Designing a nanobody against a gene transfer agent family protein

The chemical problem at this site was to cover a greasy, largely helical surface while also satisfying the polar and charged groups scattered around it. The target was a gene transfer agent family protein from Acuticoccus, possibly a single domain of it, and the binder was a 115-residue nanobody. All structures and binding changes here were computed, and none was measured.

Target sequence: MKHFFGDGEYEFALTLSLIEEIERQTDLGLPSLARSLLADSWRARDVKTILRLSLVGGGLDPERATSIIEAYMLPTGLTKCALIALVTLSDLMGAVDDDDTEEVPA

Starting nanobody: QVQLVESGGGLVQAGGSLRLSCAASGFTISGALMYWYRQAPGKEREWVAAILARNGVTEYADSVKGRFTISRDNAKNTVYLQMNSLKPEDTAVYYCYVFIGGRYWGQGTQVTVSA

Predicted structure:
């Protein structure tokens, strides 16, 4: 999913290997991260990790992703960054929690 | 059981305004991430806006930024989309969508913007 972030519009997406790297760096599973974001009870370093690796998954090279996050995360606002992280995880995970999931295309 | 019911769609002239509503039942929106999506004829469904109802933080697709406003009323368990400065390219079926661990869609409401 694309979001305007800092100086332009970027794709935020994750591959399986990038999901595994998020879990390694945060020491948390994706459902736990999603729950913390839904509850507005997150750590800034986890939001940073999710966004940085999501930019890599969207096609940015890792050095560029790091530079963008370090330059723009605070000016964007941490609560907005947490929302973008949550949107990225929810888009990926579909059935991430303990509720049944139903998808109805129009 | 989660249900989302959209309303407020209709026919409007370009430059006009509409306000969509999404009444939620089966969950409390304050624990959820709420969205609007739209689908124009012959096109893929596209994201329009999102709000985390707990704190009211919002995000928008670039195509609607500055014209559309997503909001919520936690007491009424309802999400809104205020659409201003409407264009013919805004013509679509608008869907309410929720992430609350699972993913759920409303039935949609038609918005038609005439030139």

Residues are numbered sequentially along each chain, without an antibody numbering scheme. Each candidate was built on the baseline, the best design up to that point, and compared with it.

1. For phenylalanine in place of the binder's Gly31, the prediction was a large setback. This CDR1 glycine had only grazed target Leu38, and the candidate could not be placed reliably on the target. The loop may have needed glycine's flexibility or small size, though the contacts did not settle that.

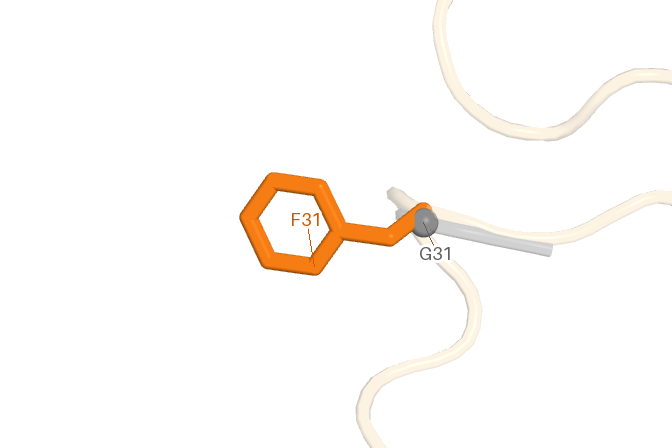
Phenylalanine in place of Gly31, overlaid on the earlier pose with the old side chain gray and the new orange; target residues, blue in these close-ups, are too distant to appear. Only one of the repeated predictions is pictured each time, with dashes for its possible hydrogen bonds; the text follows the consensus of the predictions, so the two can differ.

2. Once methionine stood in place of the binder's Leu33 and leucine in place of Phe99, predicted binding was severely undermined. Leu33 in CDR1 had rested against target Leu86 and Val87, and Phe99 in CDR3 against target Leu38, Leu86 and Ser90. No credible complex emerged, suggesting that hydrophobic character alone was not enough, although neither replacement could be singled out.

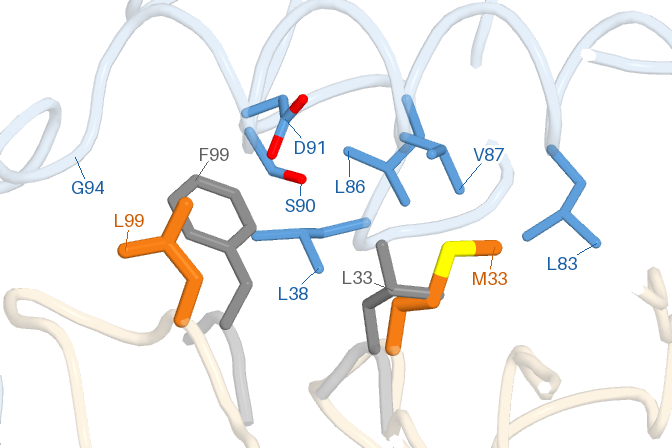
Methionine in place of Leu33 and leucine in place of Phe99, overlaid on the earlier pose near target Leu38, Leu86, Val87 and Ser90.

3. The modelled effect of isoleucine in place of the binder's Leu33, tryptophan in place of Phe99 and leucine in place of Ile100 was strongly detrimental. Ile100 in CDR3 had made no lasting contact, but the other two both met target Leu86. Reshaping that cluster may explain why the binding arrangement became uncertain.

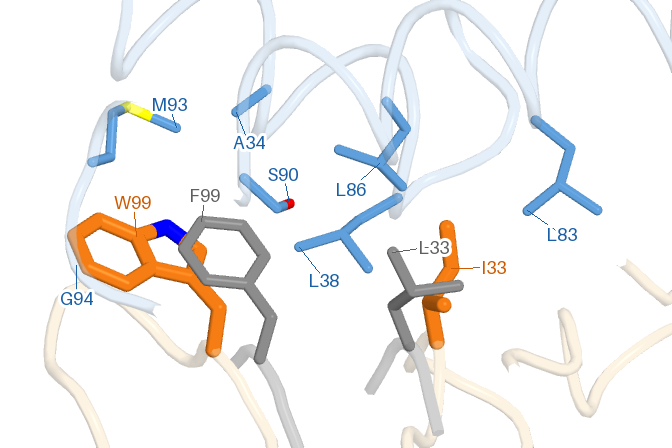
Isoleucine in place of Leu33 and tryptophan in place of Phe99, with target Leu38, Leu86 and Ser90.

4. Isoleucine in place of the binder's Leu33, this time alone, amounted to a large predicted setback, again without a dependable complex. Isoleucine has the same atoms as leucine but branches nearer the backbone. The fit against target Leu86 and Val87 therefore seemed to depend on shape.

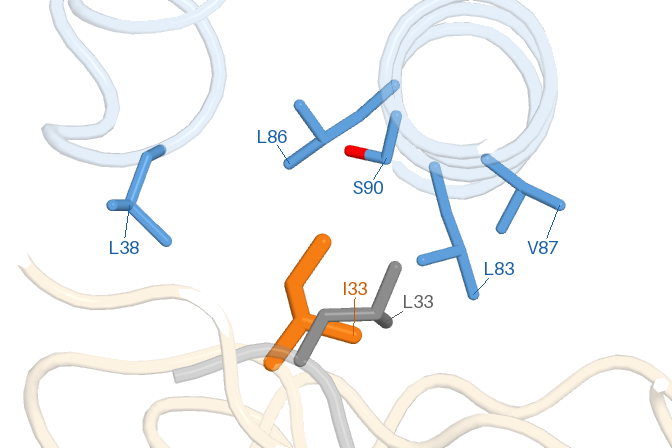
Isoleucine in place of Leu33, with target Leu86 and Val87.

5. With arginine in place of the binder's Gly31, glutamine in place of Glu59 and alanine in place of Gly102, the computed interaction was badly weakened and its geometry unresolved. Glu59 in CDR2 had formed a salt bridge with target Lys80, which neutral glutamine cannot do. Gly102 in CDR3 had no regular contact, but Gly31 had already proved sensitive, so the lost charge was only one possible cause.

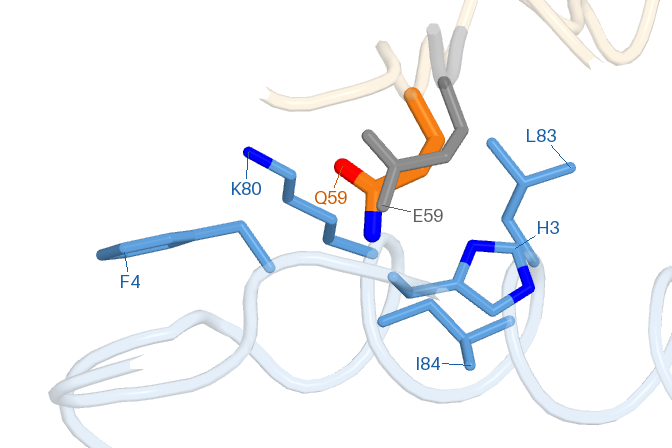
Glutamine in place of Glu59, with target Lys80, Leu83 and Ile84.

6. The effect of isoleucine in place of the binder's Ser30 on predicted binding was favorable. Neither residue at this CDR1 position kept in contact with the target, so the contacts offered no explanation, and an influence on loop shape was only a guess. This candidate became the baseline.

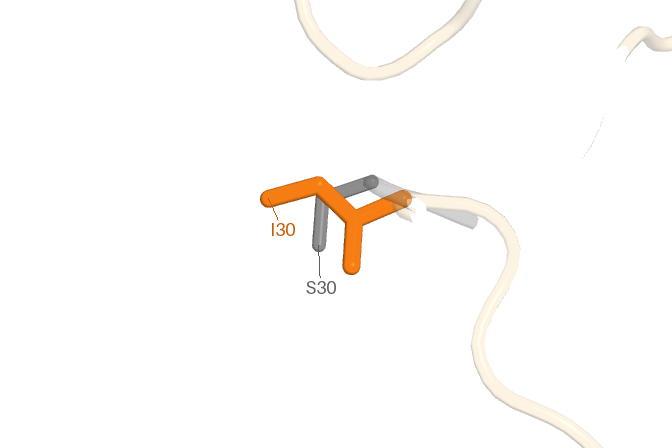
Isoleucine in place of Ser30, with no target residue near enough to draw.

7. For tryptophan in place of the binder's Leu33, the computed verdict was a major setback, with no trustworthy placement. The broad indole ring was presumably a poor match for the space leucine had filled beside target Leu86 and Val87.

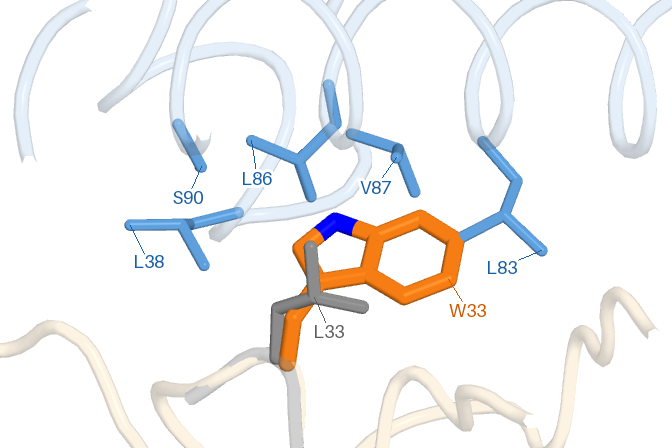
Tryptophan in place of Leu33, overlaid on the earlier pose beside target Leu86 and Val87.

8. Once tyrosine was put in place of both Asn55 and Arg103 of the binder, the predicted interaction was strengthened. In CDR2, Tyr55 kept asparagine's hydrogen bond to target Asp40, added one to target Trp42, and lay against target Asp40 and Thr79. In CDR3, Tyr103 gave up arginine's hydrogen bond to the backbone of target Gly94 but covered both that residue and Met93. The nanobody also shifted, its Leu52 trading target Leu38 for Leu83. The added aromatic surface may have helped, and both tyrosines entered the baseline.

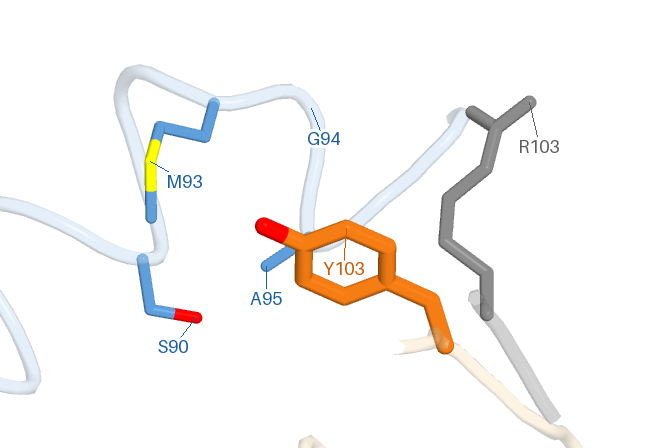
Tyrosine in place of Arg103, with the old binder overlaid on the new pose near target Met93 and Gly94.

9. The expected effect of aspartate in place of the binder's Leu33, lysine in place of Leu52 and isoleucine in place of Tyr55 was severely detrimental, and no convincing complex formed. The leucines had together covered target Leu83, Leu86 and Val87, where burying charges would probably be costly. Isoleucine also lacked any side-chain group to hydrogen-bond with target Asp40 or Trp42.

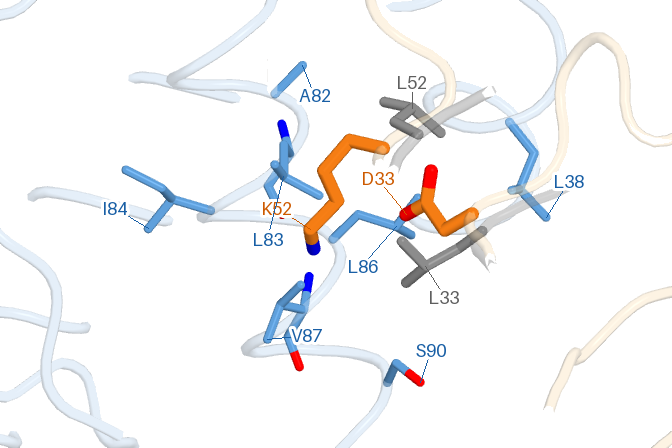
Aspartate in place of Leu33 and lysine in place of Leu52, overlaid on the earlier pose near target Leu83, Leu86 and Val87.

10. Isoleucine in place of the binder's Leu33, together with arginine in place of Phe99, added up to a large predicted setback with no settled binding mode. Phe99 by now touched target Ala34, Leu38, Leu86, Ser90 and Met93, a mostly nonpolar setting ill suited to a charge. Ile33 had been damaging by itself, however, so arginine's share was unknown.

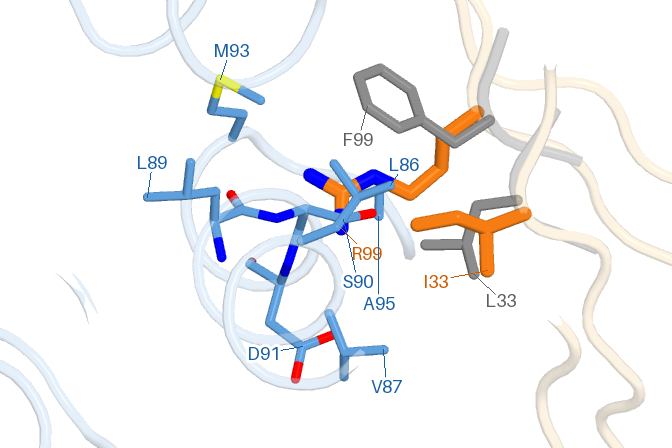
Isoleucine in place of Leu33 and arginine in place of Phe99, overlaid on the earlier pose near target Leu86, Ser90 and Met93.

11. Once asparagine alone stood in place of the binder's Phe99, modelled binding was greatly undermined and the nanobody's position became doubtful. This isolated the importance of position 99. A small polar amide probably could not fill the space among target Ala34, Leu38, Leu86 and Met93 as the ring had.

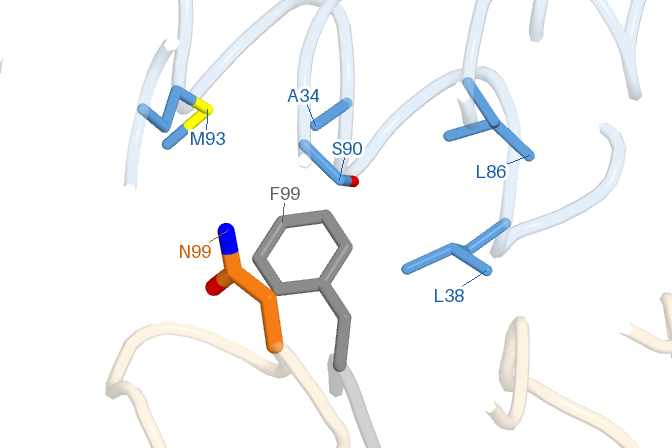
Asparagine in place of Phe99, with target Ala34, Leu38, Leu86, Ser90 and Met93.

12. The computed effect of isoleucine in place of the binder's Leu33 and methionine in place of Tyr35 was strongly detrimental. Ile33 still met target Leu86 and Val87 and also reached Leu83, so additional contact did not guarantee a better fit. Met35 in CDR1 exchanged tyrosine's hydrogen bond to target Ser90 for contact with target Val87, while binder Arg54 lost its hydrogen bond to the backbone of target Leu38. Given its earlier showing, Ile33 was the likelier cause.

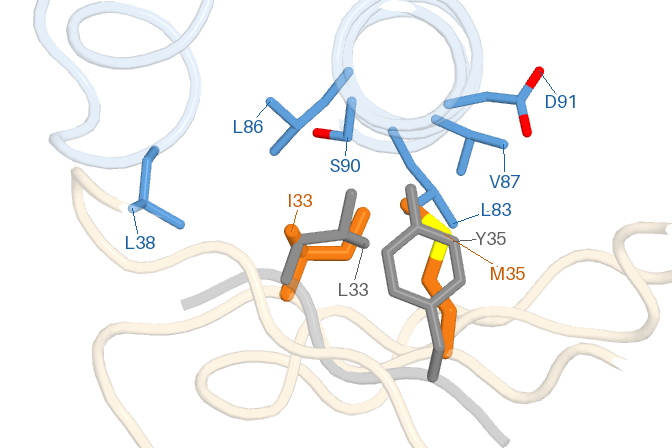
Isoleucine in place of Leu33 and methionine in place of Tyr35, with target Leu86, Val87 and Ser90.

13. For methionine in place of the binder's Tyr35, asparagine in place of Tyr55 and histidine in place of Tyr103, the prediction was an improvement. Met35 again swapped the bond to target Ser90 for nonpolar contact with Val87. The restored Asn55 kept only the hydrogen bond to target Asp40, and His103 stayed against target Gly94 while releasing Met93. Binder Leu52 returned to target Leu38. No single replacement could take the credit, but Met35 was evidently acceptable alongside Leu33. All three joined the baseline.

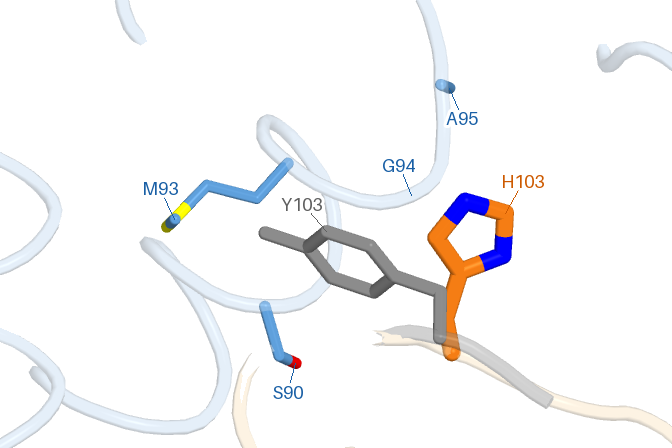
Histidine in place of Tyr103, with target Ser90, Met93 and Gly94.

14. With glutamine in place of the binder's Tyr97, predicted binding stayed about level with the baseline. This CDR3 tyrosine had merely brushed target Ser90 and Gly94, and glutamine made no persistent contact. Binder His103 gained a hydrogen bond to the backbone of target Ser90, without any net benefit. Tyr97 was retained.

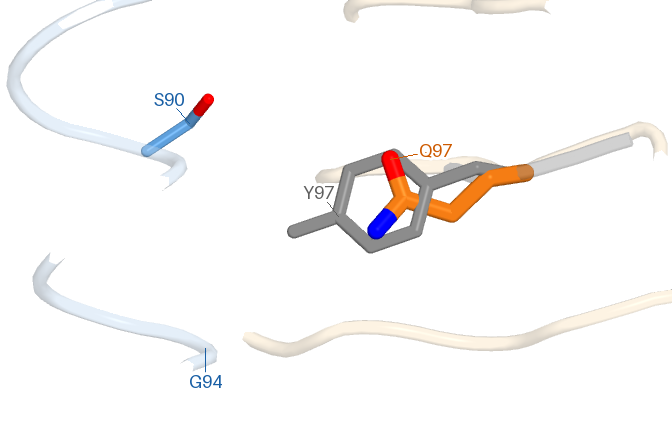
Glutamine in place of Tyr97, with target Ser90 and Gly94.

15. The predicted effect of isoleucine in place of the binder's Gly31 and tryptophan in place of Ala32 was very detrimental. Both CDR1 positions had only skimmed target Leu38. Ile31 still did, whereas Trp32 pressed against it, and binder Phe99 lost contact with target Leu38 and Ala34. The new bulk may have crowded out a more valuable interaction.

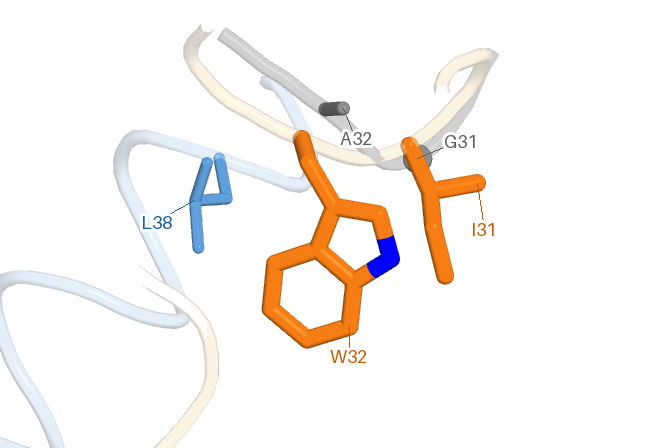
Isoleucine in place of Gly31 and tryptophan in place of Ala32, with target Leu38.

16. Proline in place of the binder's His103 came out as a neutral change in the calculation. It lay against target Gly94 just as histidine had, suggesting that this contact needed neither an aromatic ring nor a hydrogen-bond donor. The baseline kept His103.

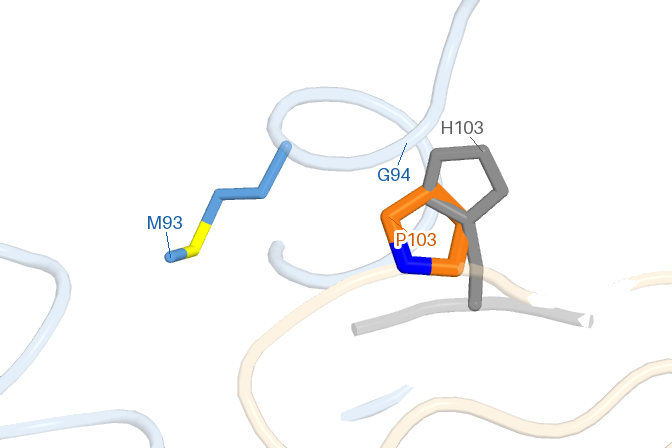
Proline in place of His103, with target Met93 and Gly94.

17. Once asparagine stood in place of the binder's Leu52, and arginine in place of both Ile100 and His103, the modelled interaction was weakened. Leucine's firm contact with target Leu38 gave way to glancing ones with target Leu37, Leu38, Leu83 and Leu86. Arg100, like isoleucine, only grazed target Leu38, and Arg103 regained its hydrogen bond to the backbone of target Gly94. Putting a polar amide among the leucines was a plausible cause, though it was never tested alone.

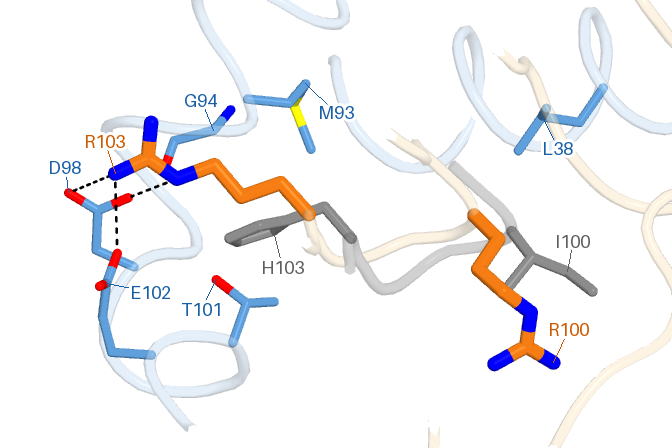
Arginine in place of both Ile100 and His103, with target Leu38, Met93 and Gly94.

18. The effect of phenylalanine in place of the binder's Leu33 on computed binding was sharply detrimental, leaving no reliable complex. Like the other substitutes, the flat ring apparently could not reproduce leucine's fit against target Leu86 and Val87.

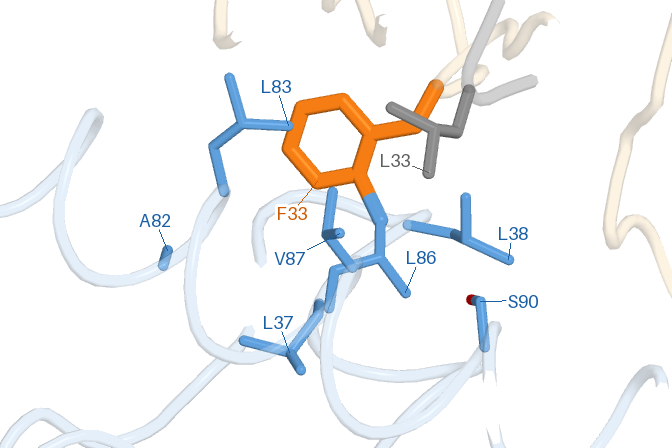
Phenylalanine in place of Leu33, with target Leu38, Leu86 and Val87.

The best design overall was candidate 13, which carried isoleucine in place of Ser30, methionine in place of Tyr35 and histidine in place of Arg103. It was predicted to bind far better than the starting nanobody, and its interface was modelled with confidence.

Final nanobody: QVQLVESGGGLVQAGGSLRLSCAASGFTIIGALMMWYRQAPGKEREWVAAILARNGVTEYADSVKGRFTISRDNAKNTVYLQMNSLKPEDTAVYYCYVFIGGHYWGQGTQVTVSA

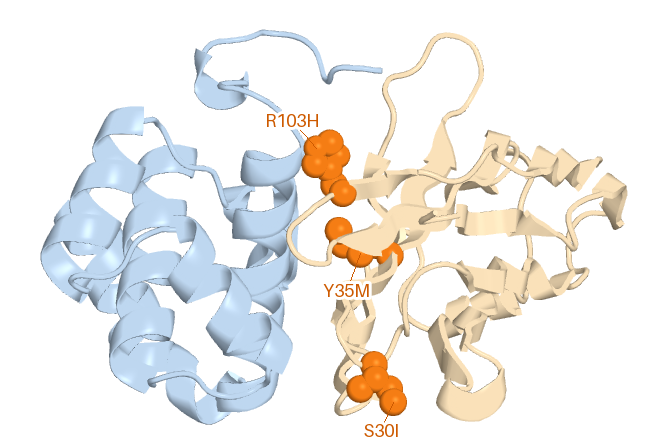
The whole final complex, with the target pale blue, the binder pale orange and the side chains that differ from the start as orange spheres.

What the predictions favored on this target was a closely fitted hydrophobic core. They preferred leucine at binder position 33, against target Leu86 and Val87, and phenylalanine at 99, among target Ala34, Leu38, Leu86, Ser90 and Met93. With less direct evidence, they supported nonpolar side chains at binder positions 35 and 52, facing target Val87 and Leu38. Isoleucine at binder position 30 helped for reasons the contacts did not reveal.

Around that core, the favored design kept hydrogen bonds from binder Arg54 to the backbone of target Leu38 and from binder Asn55 to target Asp40, plus the salt bridge between binder Glu59 and target Lys80. None was tested in isolation. Binder positions 97 and 103 appeared more forgiving. The predictions argued against reshaping Leu33, adding bulk around Gly31, or placing polar and charged side chains against the target's hydrophobic patch.